# Nanobody variants against an excisionase family DNA binding protein from Actinomycetes

Target sequence: MSAPSITRTDEQSHTLLTVEQAARRLSLGRTTMFQLIKTGAVVSVRIGRARRVPVEALDAYVEELTGKHAA

Starting nanobody: EVQLVESGGGLVQPGGSLTLSCAASGFTFSFNFMAWYRQAPGKKRELVAGILLEGLAVYMDSVKGRFTISRDNAKNSVYLQMNSLRAEDTAVYYCAAANIGTPPRGGNYDYWGQGTLVTVSS

Predicted structure:
């Protein structure tokens, strides 16, 4: 199935991760990532029954931890 | 009561090395993002390095490759290994902690140590 090349440019930098992938990206346990999502510290979206984490939400979380917004 | 106590500061020659330690007590250490900040005279406080629970580390650009942050959750301690020290690294170094579920805004961490002085001088 090699048909989707036409839509590739429309899917540019908005990568959606599973909760487990998001946890690995921050070197956290899966349970800890769920806690961050539950508290709103990490933004997530629902796609059908699945919960996904935008990569930019992880970048924003790290920026908040490090205070880069104020610098 | 929460306490962060830094140690390991001192006088060192350019090119030298120091290891800073921060001992934490009074909170659940493993739920906190730990960071080292520094402040030189007449300058604003700046992030040096930070570390998440299981080892994801971030560094300011000027210290990458020279400094290494690490943590030991069993000892409630965070460390900063400083190599290839330069005169511009002279500052008071502060240990700081923030709960991972409520990240700080503008570097306003929940807890700060008293600081340890590092002087890099001939």
């Amino acid at each position: 199935m090699s048909a989707p090349s036409i839509t590739r440019t429309d899917e540019q930098s908005h990568t959606l991760l599973t909760v487990e992938q998001a946890a690995r990206r921050l070197s956290l346990g899966r349970t800890t990532m769920f806690q961050l999502i539950k508290t709103g510290a990490v933004v997530s979206v629902r796609i059908g029954r699945a919960r996904r984490v935008p990569v930019e939400a992880l970048d924003a979380y790290v920026e908040e931890l490090t205070g880069k917004h104020a610098a | 009561e929460v306490q962060l106590v830094e140690s390991g500061g001192g006088l060192v020659q350019p090119g030298g090395s120091l290891t800073l330690s921060c001992a934490a007590s009074g909170f659940t250490f493993s739920f906190n993002f730990m960071a080292w900040y520094r402040q030189a005279p007449g300058k604003k406080r700046e992030l040096v390095a930070g570390i998440l629970l299981e080892g994801l580390a971030v560094y300011m650009d000027s210290v990458k490759g020279r400094f290494t942050i690490s943590r030991d959750n069993a000892k409630n301690s965070v460390y900063l290994q400083m190599n290839s020290l330069r005169a511009e690294d002279t500052a008071v170094y502060y240990c700081a902690a923030a709960n991972i579920g409520t990240p700080p805004r503008g570097g306003n961490y929940d807890y700060w140590g008293q600081g340890t002085l590092v002087t890099v001088s001939s």

All structures and effects on binding described here were computed, and none was measured.

## CDR1 and CDR2 at target Leu26 and Leu65

F33W, in CDR1 (numbered sequentially along the chain), was predicted to weaken binding relative to the starting design. Phe33 had rested against target Leu65, whereas the tryptophan design could not be placed reliably. The larger ring may not have fitted, and the starting design remained the incumbent.

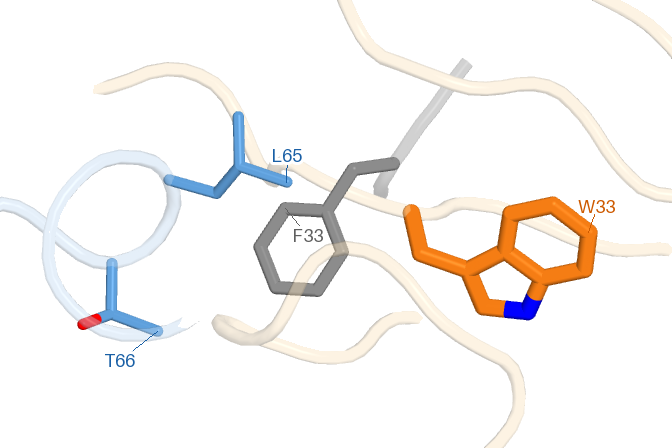
F33W beside target Leu65 and Thr66, with the old side chain in gray, the new one in orange and target residues in blue. Throughout, dashed lines are the polar contacts of just the one model drawn; the text counts only contacts that most of the models share.

Following L52H, in CDR2, the nanobody was expected to bind more weakly. Leu52 had touched both Leu26 and Leu65 of the target, and no dependable binding geometry emerged with histidine. A polar ring was probably a poor partner for two leucines, so Leu52 stayed.

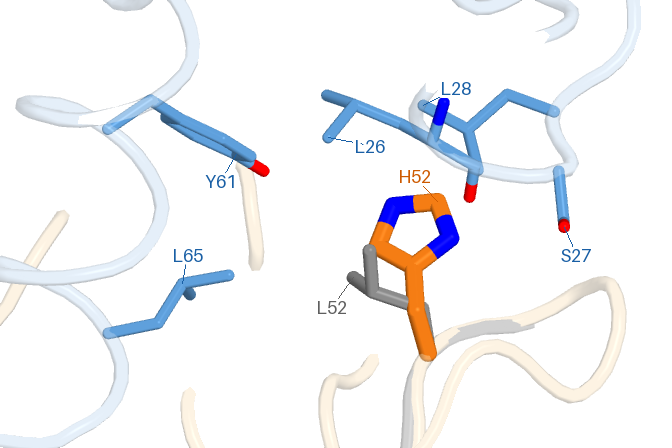
L52H overlaid on the earlier design's pose, near target Leu26, Tyr61 and Leu65.

L56F, also in CDR2, came out as a predicted gain for binding. Leu56 had reached only target Leu26, while phenylalanine kept that contact and added target Val62. The larger side chain plausibly buried more of this hydrophobic surface. This design became the incumbent.

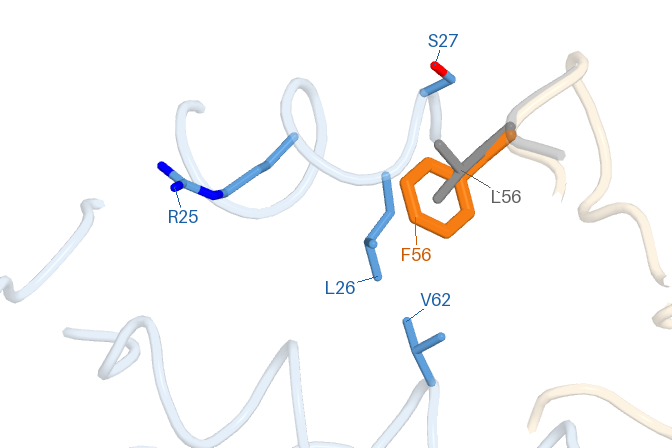
L56F with target Arg25, Leu26, Ser27 and Val62.

## CDR3 against the target helices

With P103R, the modelled binder held the target far less tightly. Pro103 had nestled against target Tyr61, Glu64 and Leu65, and arginine left the nanobody's placement uncertain. Proline's compact ring probably both fitted this helix and restrained the loop, so it was retained.

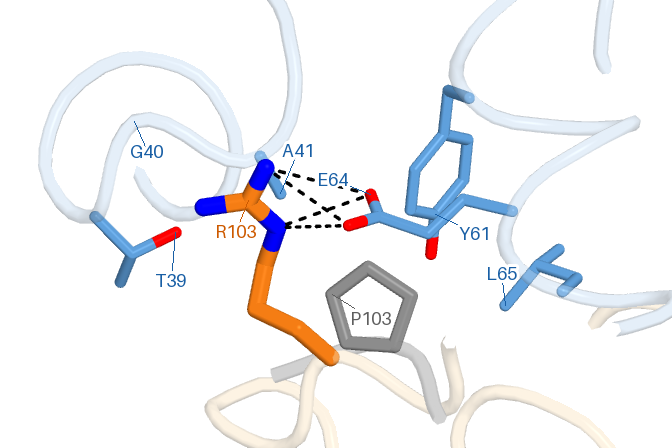
P103R near target Ala41, Tyr61, Glu64 and Leu65.

Swapping in G101Y produced a stronger predicted binder. Gly101 had offered only a backbone hydrogen bond to target Thr39, whereas tyrosine lay against target Gln35, Leu36 and Thr39. Covering this patch apparently outweighed a lost contact between binder Val58 and target Thr66. The new incumbent carried both L56F and G101Y.

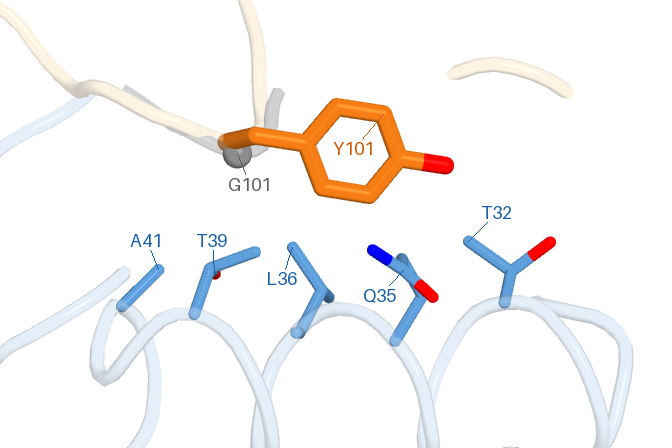
G101Y with target Gln35, Leu36 and Thr39.

## Aromatic side chains across the three loops

The F56A design appeared in the model to bind far less strongly than the incumbent. Alanine touched target Ser27 but gave up the ring's contacts with target Leu26 and Val62. Together with the leucine comparison, this suggested that the position needed enough hydrophobic bulk to span both residues.

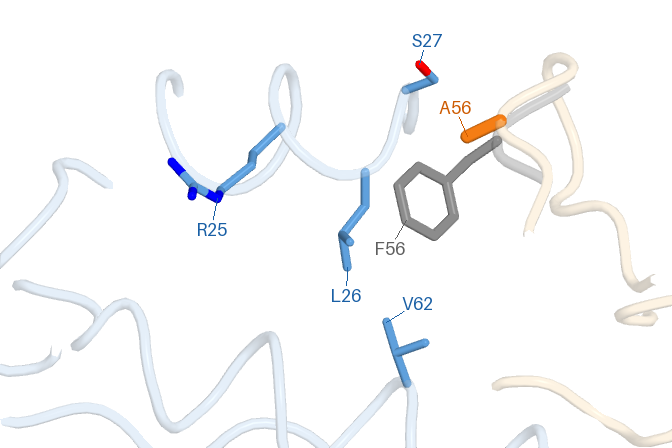
F56A with target Arg25, Leu26, Ser27 and Val62.

F33S sharply weakened predicted binding. Serine still touched target Leu65, as phenylalanine had, and contacts appeared from binder Leu52 to target Tyr61 and from binder Val58 to target Thr66. Those contacts alone did not explain the drop, although a small polar side chain would bury less of the leucine. Phenylalanine had now outperformed both a larger and a smaller replacement.

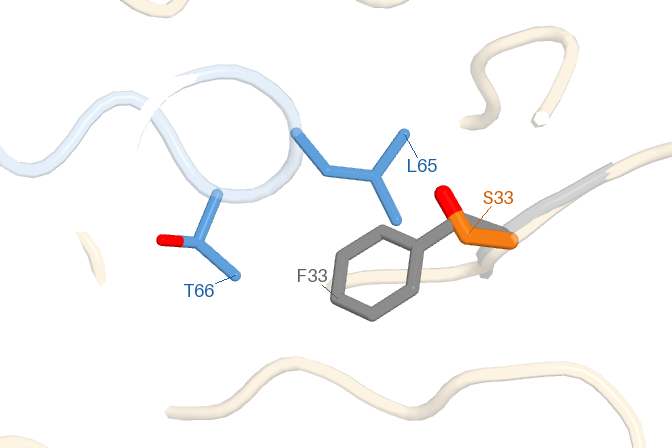
F33S beside target Leu65 and Thr66.

Following Y101D, the nanobody was computed to bind much more weakly. Where tyrosine had packed against target Gln35, Leu36 and Thr39, aspartate only grazed those residues and target Ala41. It was probably too short to cover the patch, and its charge would be costly to shield from water beside a leucine.

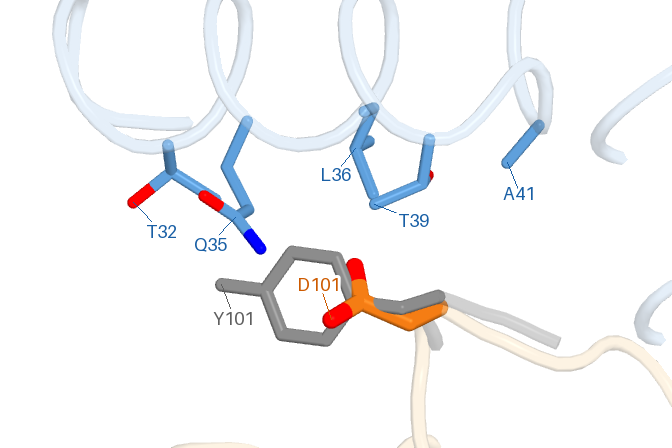
Y101D with target Gln35, Leu36, Thr39 and Ala41.

Y109F, in CDR3, amounted to a predicted loss for binding. The Tyr109 hydroxyl had formed a hydrogen bond to the backbone of target Leu65, while phenylalanine could only lean on that residue. Binder Tyr101 gained a backbone hydrogen bond to target Thr39, but this apparently did not compensate, and Tyr109 was kept.

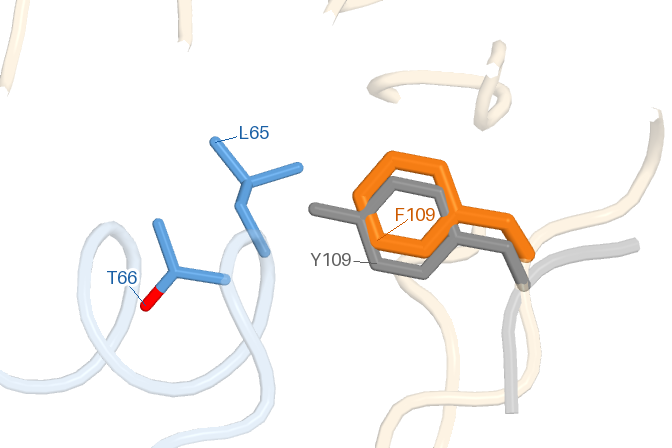
Y109F beside target Leu65 and Thr66.

## Loop positions in and around the contact surface

With P104H, in CDR3, the binder was expected to grip the target less firmly. Histidine exchanged proline's packing against target Leu65 for a backbone hydrogen bond to target Glu64. Next door, binder Pro103 lost its contacts with target Tyr61 and Glu64, suggesting that Pro104 had helped to position its neighbor. The substitution was dropped.

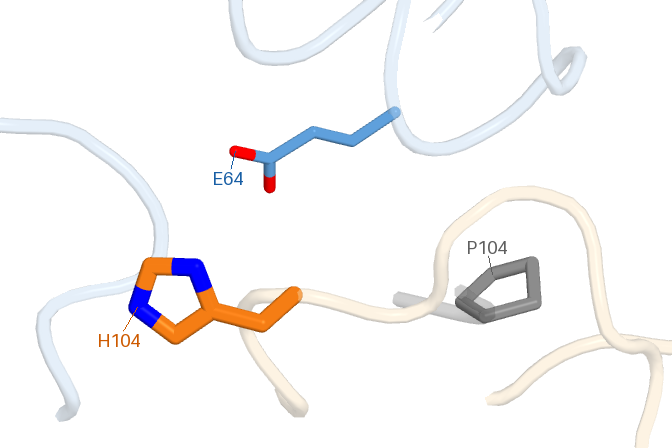
P104H near target Glu64, with the old binder overlaid on the new pose.

Swapping in E54Y left predicted binding about level with the incumbent. Glu54, in CDR2, had rested on target Ser27, and tyrosine merely brushed target Ser27 and Leu28. The ring seemed to find little to cover on this target loop, and the charge seemed dispensable. Glu54 stayed.

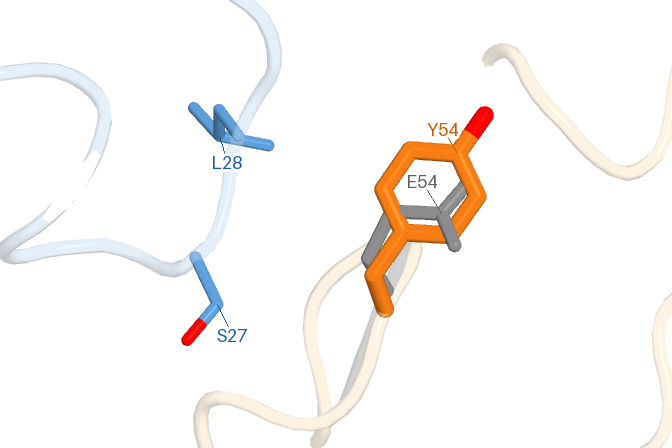
E54Y beside target Ser27 and Leu28.

The N32Y design appeared, by prediction, to bind more strongly than the incumbent. Neither asparagine nor tyrosine made a consistent target contact from this CDR1 position, so the contacts did not explain the gain. An influence on the loop carrying Phe33 was one possibility. N32Y joined L56F and G101Y in the incumbent.

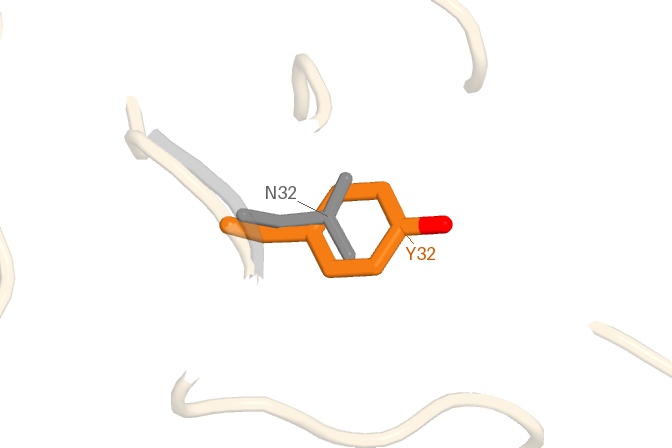
N32Y, with no target residue near enough to be drawn.

Y109F, tried again with Tyr32 in place, weakened computed binding. The hydrogen bond to the backbone of target Leu65 disappeared, and this time phenylalanine hardly reached that residue. New contacts from binder Phe33 to target Thr66 and from binder Tyr101 to target Thr32 did not rescue the design. The repeated loss supported a role for the hydroxyl.

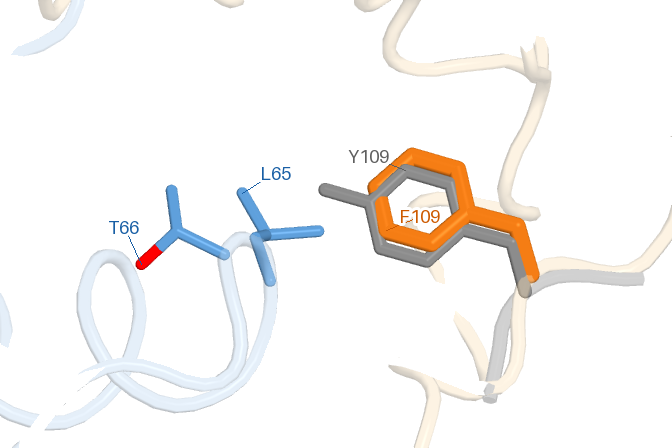
Y109F with target Leu65 and Thr66.

F31D, in CDR1, made little difference to predicted binding and was not carried forward. Neither side chain engaged the target consistently. That probably explained why exchanging an aromatic ring for a carboxylate was tolerated here, when it had been so costly at binder position 101.

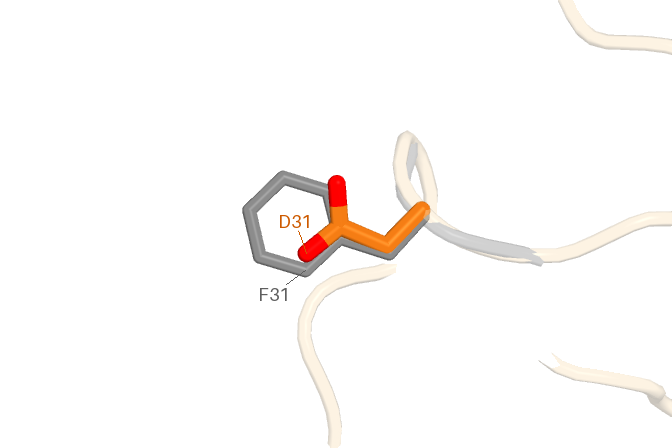
F31D, with no target residue close enough to show.

## CDR3 near target Leu36 and Ala41

Following Y101R, the nanobody was predicted to bind more weakly. In this incumbent, Tyr101 lay against target Gln35 and Leu36, and arginine kept only the leucine contact. A flexible, charged chain was apparently a poor stand-in for the flat ring, despite its length.

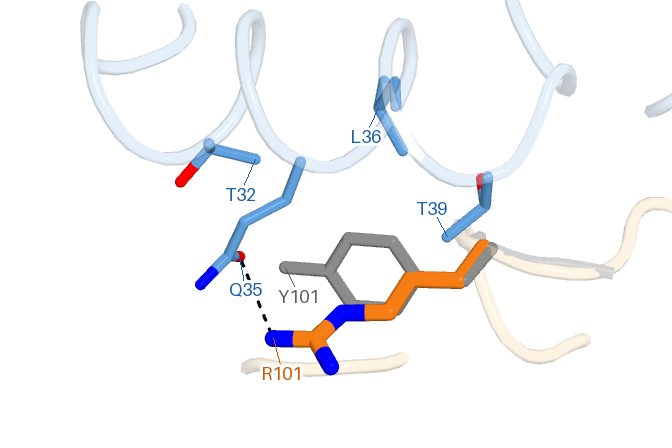
Y101R with target Thr32, Gln35, Leu36 and Thr39.

With Y101I, the binder held the target less tightly in the model. Isoleucine preserved the contacts with target Gln35 and Leu36 and added target Thr39, so the contacts alone did not account for the result. Set beside glycine, aspartate and arginine, it suggested that the patch suited tyrosine's broad ring and that hydrophobicity was not enough.

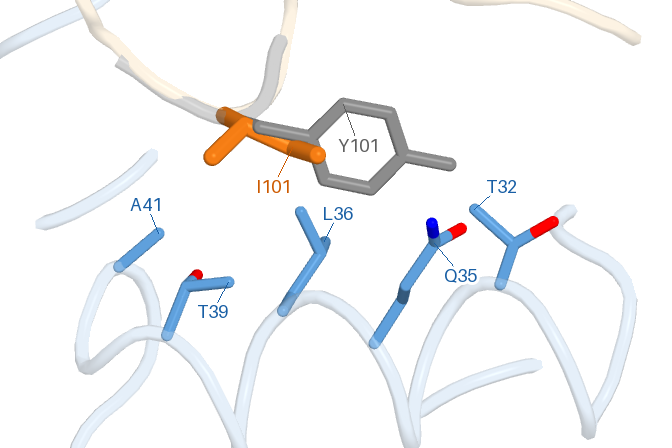
Y101I with target Gln35, Leu36 and Thr39.

Swapping in P103H gave a far weaker predicted binder. Pro103 had sat against target Ala41, Tyr61, Glu64 and Leu65, whereas histidine only skimmed target Gly40 and Ala41. Binder Leu52 also lost target Leu65, although binder Phe33 picked up target Thr66 and binder Tyr101 picked up target Thr32. As with arginine, a larger polar side chain seemed unable to reproduce proline's fit.

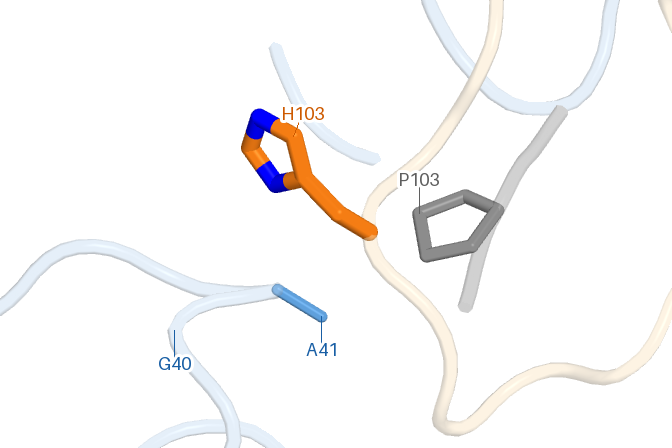
P103H near target Gly40 and Ala41, with the old binder overlaid on the new pose.

## The whole interface

The best design combined N32Y, L56F and G101Y. It ranked far above the starting nanobody in predicted binding, and its interface was modelled with moderate confidence.

Final nanobody: EVQLVESGGGLVQPGGSLTLSCAASGFTFSFYFMAWYRQAPGKKRELVAGILLEGFAVYMDSVKGRFTISRDNAKNSVYLQMNSLRAEDTAVYYCAAANIYTPPRGGNYDYWGQGTLVTVSS

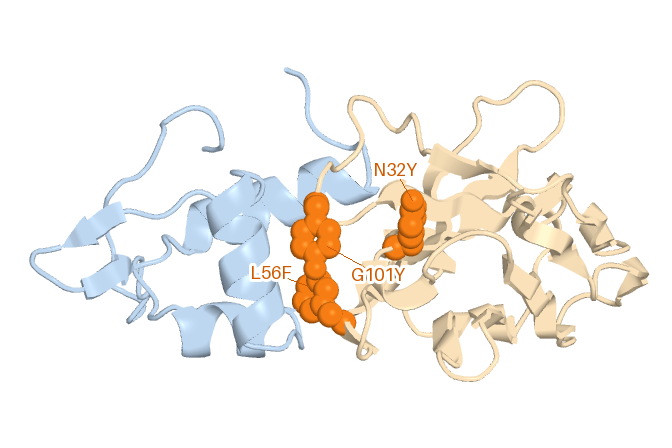
The final complex, with the target in pale blue, the binder in pale orange and side chains that differ from the start as orange spheres.

The predictions favored close hydrophobic packing around target Leu26, Val62 and Leu65. On the binder, that meant phenylalanine at 33, leucine at 52 and phenylalanine at 56. In CDR3, they favored tyrosine at 101 to cover target Gln35 and Leu36, prolines at 103 and 104 against the helix bearing target Leu65, and tyrosine at 109 to hydrogen bond to its backbone. Binder Tyr32 was preferred without an evident contact, while positions 31 and 54 each tolerated the one substitution tried. Binder Tyr37, Leu47, Leu53 and Ile100 also touched the target but were never varied.

The predictions argued most strongly against shrinking the binder's rings at 33 and 56, placing aspartate at 101, or replacing Pro103 with a large polar residue. They also disfavored tryptophan at 33, histidine at 52 or 104, arginine or isoleucine at 101, and removal of the Tyr109 hydroxyl.